Researcher: A tryptophan sits on a loop at this site, in the company of several glutamates. The target is ribosomal-protein-alanine N-acetyltransferase from Desemzia, and the design is a helical minibinder of 76 residues.

Target sequence: MNQSSDNQQLGKVRFSFESEEGVGPAELFSLADESYLTSSPWSIGGFAEDMKSEHAYYGLAMNDTGCIGYMGYHLLFDEAEITNFVIKKNFQQQGIATRLLQAGLNELKKKECKKIFLEVRESNQPAIRLYENNGFVRLGIRKNYYHEPEENAIIMQLTL

Starting binder: GMTPEQQEVHDQLEELFEQLKNPDLTLEELEEIRKKLNEIQARIAGMAPDSNKFRLGVYARLAKHRAEKLIKKAKQ

Predicted starting complex, target first:
């Protein structure tokens, strides 16, 4: 690749699963905090601890302004759990979430992952629909898993 | 940072991860690992909710799924 390919940021969205792209805990927190109706459950320190884990990975959605979303997951043996999934508010409802998820699933396939789990707030119908449209199925409920406000989590699974 | 209890649980989980890499674990050893993971999950459930508790919960669940898969395979 030549250097000119690095300048093709003119409105196109690309995904990066191999590098942090200079994105740190403060930026991850800021994106989560502004992107949902409720505040991020993790502090900046929480993201810092997560990014230090040797089992944690982050896939980024990038455009010419910088990071506009991310997918955080933990991989252990041949199973993973998606722990964070965020699209910046102004970029939602443009198919970017689906594209990021599909890119992440492809990355997990390359890492020989066989099963992926996640939890979502029971009330988060857009997220539930996104996951179901991509082959996730409901396994069960964790009662009162979320706080502020208190809410059940739906547990979902995808077999790769 | 993690509290001392969170750090202790983290270290226990990492040791169990290493044990679960062993292809020659017996059914008895796998059942003991599953018992320890159940105890660890109970300890995590009692922690104050924060991102460390959440992350430890993820690790414990993934390790338990691995142990259950190996137990099922060993019984075949």
């Amino acid at each position: 690749m030549n250097q000119s390919s690095d300048n093709q940021q003119l409105g196109k969205v690309r995904f990066s699963f191999e590098s942090e792209e200079g994105v740190g805990p403060a930026e991850l927190f800021s994106l989560a905090d502004e992107s949902y109706l409720t505040s991020s459950p993790w502090s900046i320190g929480g993201f810092a601890e997560d990014m230090k884990s040797e089992h944690a990975y982050y896939g980024l959605a990038m455009n010419d302004t910088g990071c506009i979303g991310y997918m955080g997951y933990h991989l252990l043996f041949d199973e993973a759990e998606i722990t964070n999934f965020v699209i910046k508010k102004n970029f939602q409802q443009q198919g970017i979430a689906t594209r990021l998820l599909q890119a992440g699933l492809n990355e997990l396939k390359k890492k020989e992952c066989k099963k992926i789990f996640l939890e979502v707030r029971e009330s988060n119908q857009p997220a539930i629909r996104l996951y179901e449209n991509n082959g996730f199925v409901r396994l069960g409920i964790r009662k009162n898993y979320y706080h502020e406000p208190e809410e059940n989590a739906i547990i979902m699974q995808l077999t790769l | 940072g993690m509290t001392p209890e969170q750090q202790e649980v983290h270290d226990q989980l990492e040791e169990l991860f290493e044990q679960l890499k062993n292809p020659d674990l017996t059914l008895e050893e796998l059942e003991e690992i599953r018992k320890k993971l159940n105890e660890i999950q109970a300890r995590i459930a009692g922690m104050a909710p924060d991102s460390n508790k959440f992350r430890l919960g993820v690790y414990a669940r993934l390790a338990k799924h691995r142990a259950e898969k190996l137990i099922k395979k060993a019984k075949q």

Modeller: The structures are computed rather than measured, so every effect on binding drawn from them is a prediction too.

Researcher: What does K to L at position 21 do, in the binder's first helix?

Modeller: K21 only grazes target F77. By the model, the mutant is far less likely to bind. It has no reliable placement on the target, and so slight an original contact doesn't explain why.

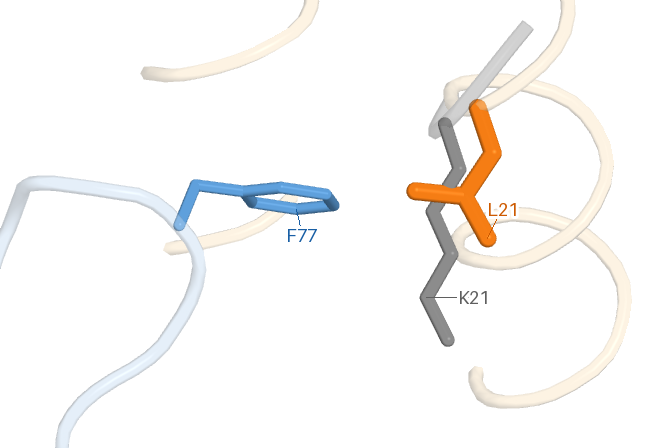
K to L at position 21 near target F77, with the mutant laid onto the earlier pose; the old side chain is gray, the new orange and the target's blue. Each close-up shows one of several predicted models, with close polar atoms joined by dashes; the discussion ignores those that don't recur across predictions.

Researcher: And N to K at position 52, in helix 3?

Modeller: N52 brushes target E49. The modelled interaction gets weaker than that of the template, meaning the best design so far. Lysine rests against E49 and forms a salt bridge with it, so the contacts leave the loss unexplained.

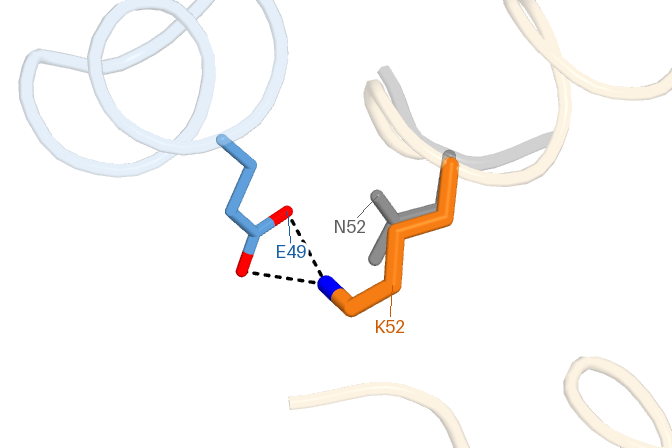
N to K at position 52, beside target E49.

Researcher: Further along that helix, what about H to Y at position 65?

Modeller: H65 lies against target E79 and F117 and hydrogen-bonds to E79. The modelled interaction becomes much weaker. Tyrosine keeps only F117, which suggests that the smaller histidine ring puts a polar group where the glutamate can use it.

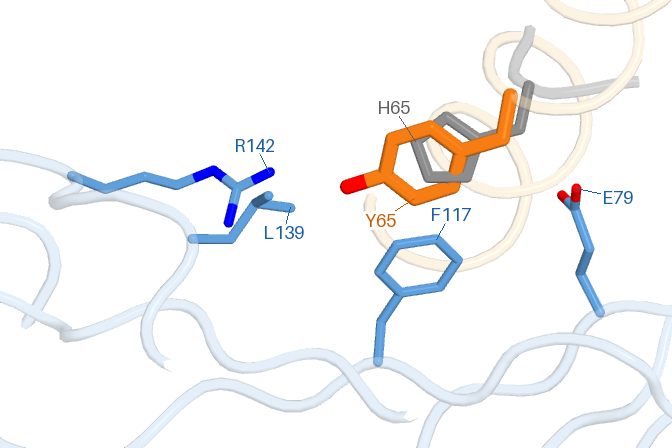
H to Y at position 65, with target E79 and F117.

Researcher: How does R to V at position 61 fare?

Modeller: R61, on helix 3, forms salt bridges with target E81 and E119 while touching the similarly charged R142. This mutant is far less likely to bind, by the model. No dependable pose emerges, plausibly because a short, neutral valine cannot pair with those glutamates.

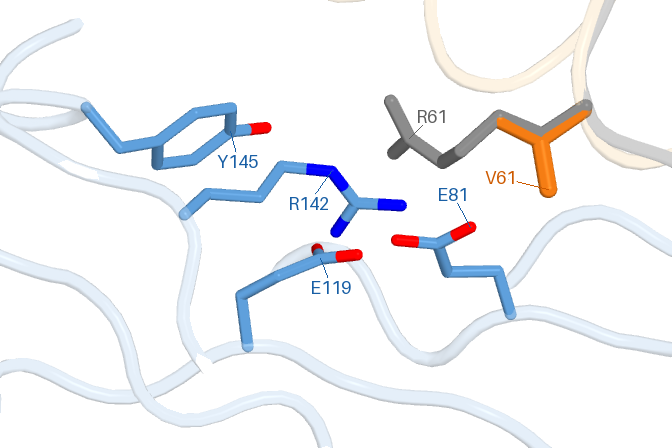
R to V at position 61, laid onto the earlier pose, with target E81, E119 and R142.

Researcher: Suppose helix 3 takes F to W at position 54 together with R to K at position 55.

Modeller: F54 nestles among target W42, T83 and Y145, and R55 lies along target E49 and H74. Together the edits make the modelled interaction much weaker. Tryptophan keeps those neighbours and hydrogen-bonds to Y145, while lysine touches H74 and forms a salt bridge with E49. These contacts don't account for the drop, and neither edit can be blamed alone.

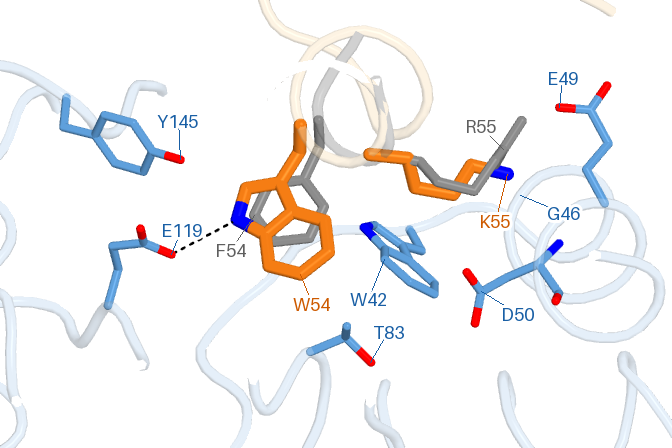
F to W at position 54 and R to K at position 55, with target W42, E49, T83 and Y145.

Researcher: What about L to I at position 20 with F to Y at position 54?

Modeller: L20, in helix 1, touches target F77, and F54 meets target W42, T83 and Y145. The modelled interaction is about the same, so the template stays. Both replacements keep these partners, as might be expected of such similar side chains.

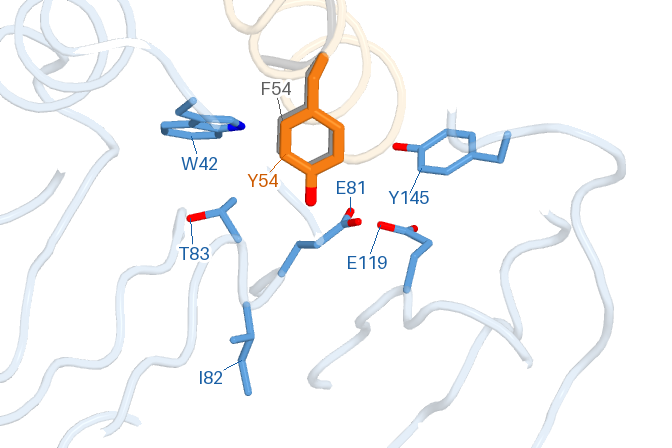
F to Y at position 54, among target W42, T83 and Y145.

Researcher: And K to F at position 21?

Modeller: The lysine has just its glancing contact with target F77. Binding is far less likely, by the model. The binder adopts a different pose, with phenylalanine against target E81, F117 and I155. The ring may favor a competing arrangement, since E81 otherwise pairs with binder R61.

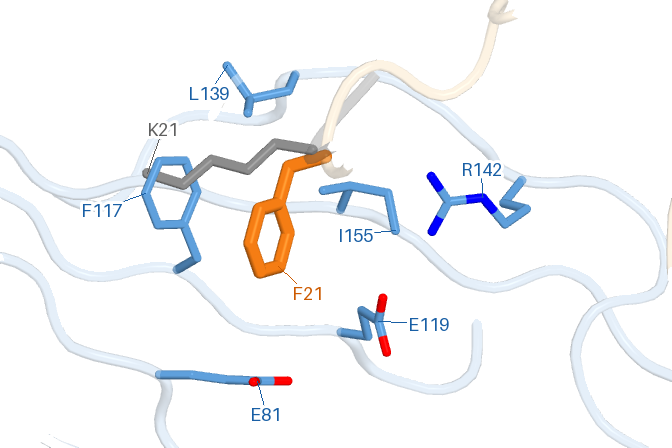
K to F at position 21, with the old binder laid onto the new pose near target E81, F117 and I155.

Researcher: What comes of R to E at position 34 combined with F to Y at position 54?

Modeller: R34, in helix 2, has no lasting contact with the target, while F54 sits against target W42, T83 and Y145. The modelled interaction gets stronger, and both edits enter the template. E34 also lacks a steady partner. Y54 keeps the ring's contacts and hydrogen-bonds to target E119. That bond may help, as may the altered charge on helix 2, but neither edit appears alone, and tyrosine brings no gain in the earlier pairing.

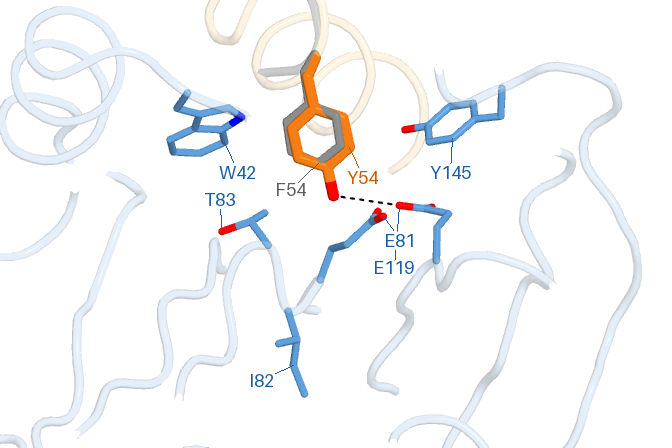
F to Y at position 54, with target W42, T83, E119 and Y145.

Researcher: On that template, what does L to F at position 62 do?

Modeller: L62, in helix 3, leans on target L76 and E79. The modelled interaction weakens sharply. Phenylalanine keeps both and also reaches target H74, A80 and E81. It may be too bulky here, touching more while fitting less well.

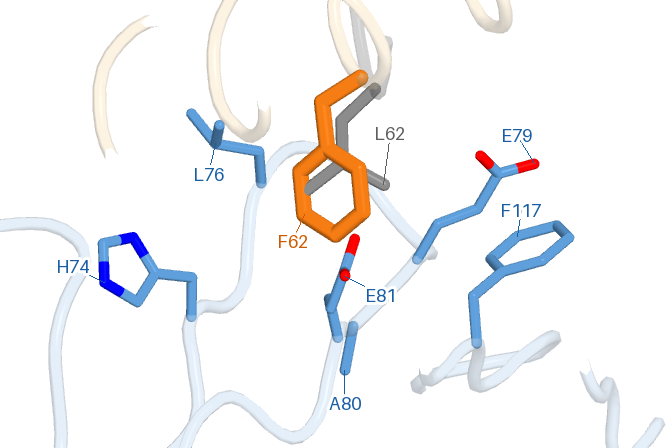
L to F at position 62, among target H74, L76, E79, A80 and E81.

Researcher: How does K to F at position 21 behave in this background?

Modeller: K21 still only skims target F77. Again the mutant is far less likely to bind, by the model. The pose changes and the ring meets target E81, F117 and I155. Taken with the leucine result, this suggests that a hydrophobic residue here unsettles the original docking.

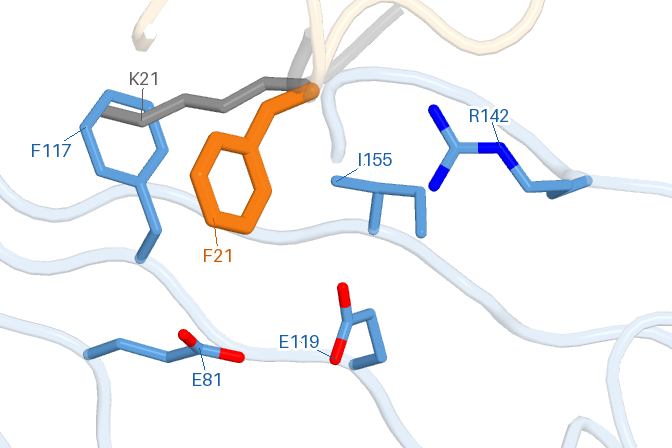
K to F at position 21, with the old binder overlaid on the new pose beside target E81, F117 and I155.

Researcher: What about Y to I at position 59, in helix 3?

Modeller: Y59 hydrogen-bonds to target S53 and H74 and lies against H55, H74 and L76. The modelled interaction is essentially unchanged, and the edit isn't kept. Isoleucine retains only contact with H74, while binder S51 gains a hydrogen bond to the backbone of target S43. The tyrosine seems dispensable despite its reach.

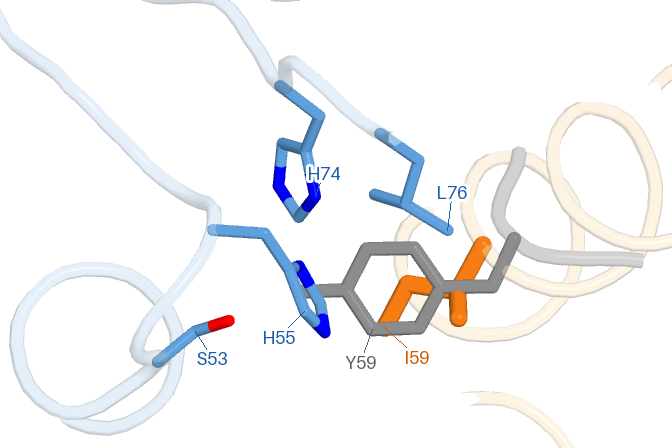
Y to I at position 59, with target S53, H55, H74 and L76.

Researcher: And R to F at position 61?

Modeller: The arginine bridges target E81 and E119, next to R142. A much weaker modelled interaction follows. Phenylalanine touches target F117 instead, and although binder S51 and L62 gain contacts, binder Y54 loses target W42, T83 and E119. As with valine, the likely cost is removing a positive charge from between the glutamates.

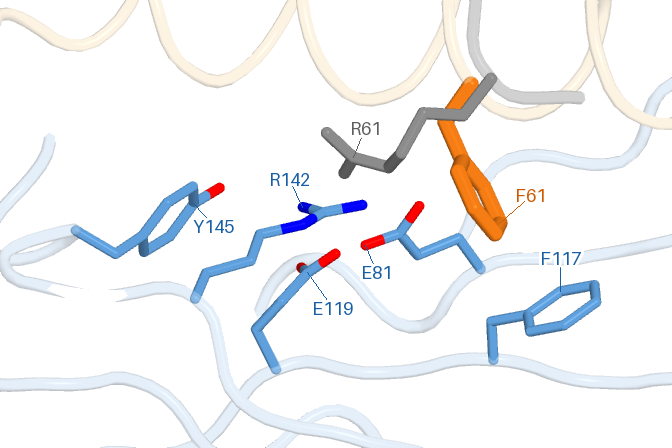
R to F at position 61, with target E81, F117, E119 and R142.

Researcher: Back in helix 1, what happens with F to I at position 17?

Modeller: F17 rests on target H55 and L76. By the model, this mutant is more likely to bind, and it becomes the template. Isoleucine meets target L76 and F77, so its branched shape may suit that hydrophobic patch better than a flat ring.

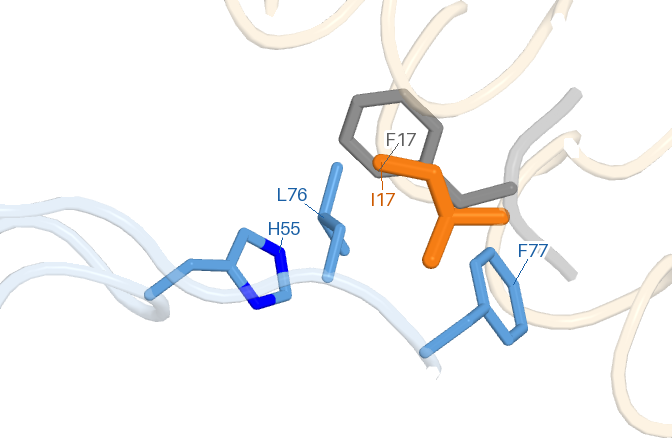
F to I at position 17, with target H55, L76 and F77.

Researcher: What does Y to D at position 59 give?

Modeller: Y59 still touches target H55, H74 and L76, with hydrogen bonds to S53 and H74. The modelled interaction strengthens, and the edit is carried forward. Aspartate keeps the H74 bond and the L76 contact. Binder I17, K21 and R55 now settle against target H55, F77 and W42, respectively. Since isoleucine makes no difference on an earlier template, the benefit may come from being smaller while still bonding to the histidine.

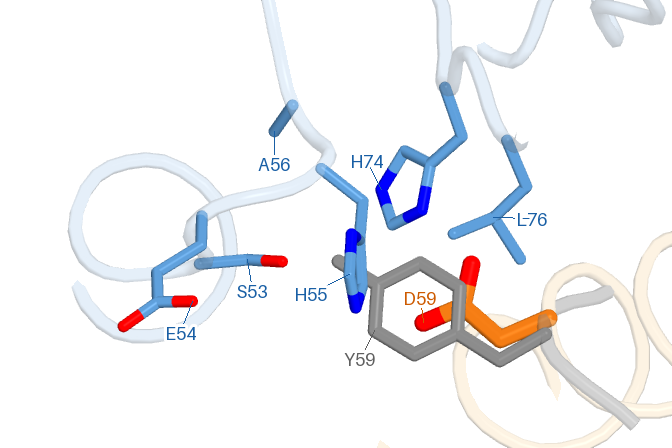
Y to D at position 59, near target S53, H55, H74 and L76.

Researcher: And K to Y at position 69, late in helix 3?

Modeller: K69 forms salt bridges with target D78 and E79. The mutant is about as likely to bind, by the model, and the template keeps lysine. Tyrosine finds no stable partner, so those bridges seem to add little, perhaps because water competes for the charges.

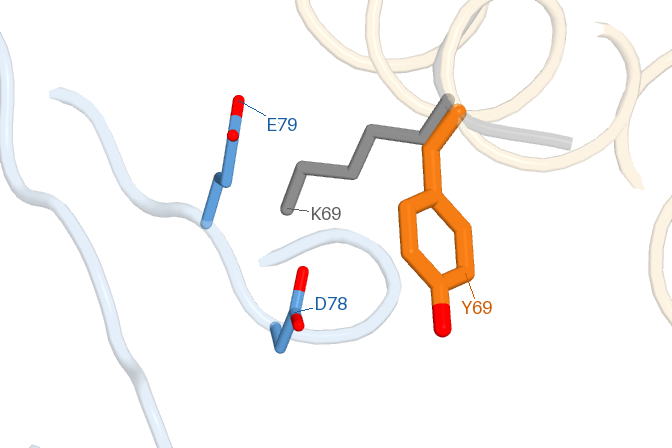
K to Y at position 69, beside target D78 and E79.

Researcher: How about L to S at position 62?

Modeller: L62 now contacts target H74, L76, E79 and A80. With serine, the modelled interaction gets weaker. It reaches only L76, and binder K21, D59 and R61 also lose contacts, though binder Y54 gains a hydrogen bond to target E81. Serine probably underfills a space that phenylalanine overfills.

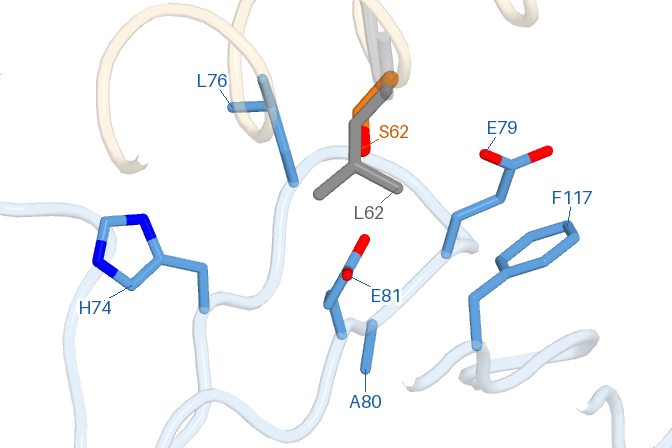
L to S at position 62, among target H74, L76, E79 and A80.

Researcher: What does R to Q at position 55 do?

Modeller: R55 now stretches along target W42, E49, D50 and H74, forming a salt bridge with D50. The model makes this mutant far less likely to bind. Glutamine trades all that for a hydrogen bond to target S53, and binder K21, R61 and H65 lose contacts too. Arginine's length and broad, charged tip probably help seat the helix.

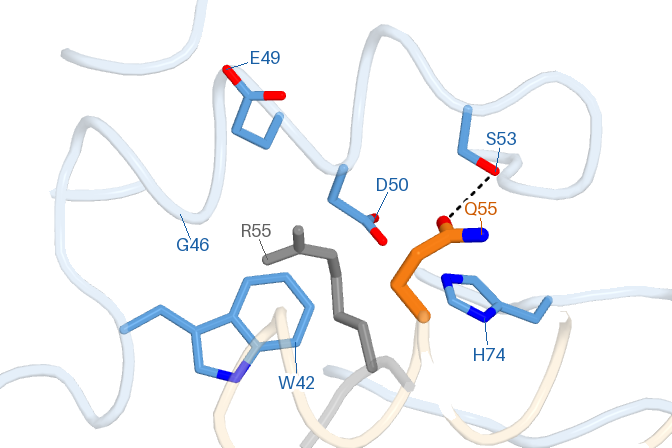
R to Q at position 55, with target W42, E49, D50, S53 and H74.

Researcher: Which design is best overall?

Modeller: It is the template carrying F to I at position 17, R to E at position 34, F to Y at position 54 and Y to D at position 59. By the model, it is far more likely to bind than the starting design, and its interface is predicted with confidence.

Final binder: GMTPEQQEVHDQLEELIEQLKNPDLTLEELEEIEKKLNEIQARIAGMAPDSNKYRLGVDARLAKHRAEKLIKKAKQ

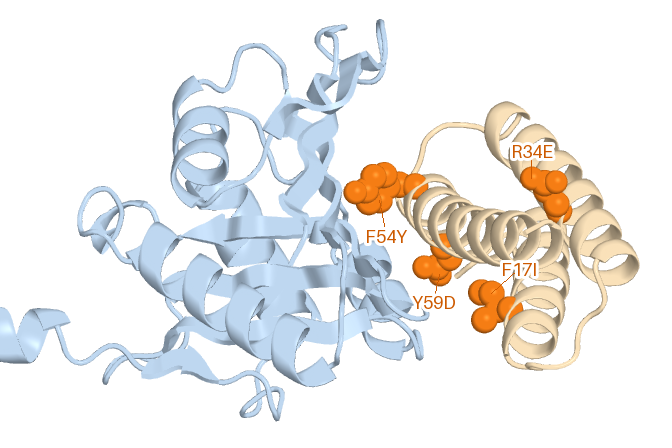
The final complex, with the target pale blue, the binder pale orange and side chains that differ from the start as orange spheres.

Researcher: So what does this target want from a binder?

Modeller: The predictions favor an interface carried by helix 3, with arginine at binder position 61 for target E81 and E119, and at 55 for target D50 and W42. They favor histidine at 65 to bond with target E79, and a medium hydrophobic side chain, leucine, at 62. Position 54 accommodates phenylalanine or tyrosine against target W42 and Y145, while 59 does best with a small hydrogen-bond acceptor, aspartate, facing target H74. From helix 1, aliphatic side chains at 17 and 20 cover the patch formed by target L76 and F77. Binder position 69 appears more tolerant.

The predictions disfavor hydrophobic replacements for binder K21, neutral replacements for either key arginine, tyrosine at 65, and a bulky ring or small polar group at 62. They also caution against choosing an edit just for an added contact, since even a new salt bridge can accompany a weaker modelled interaction.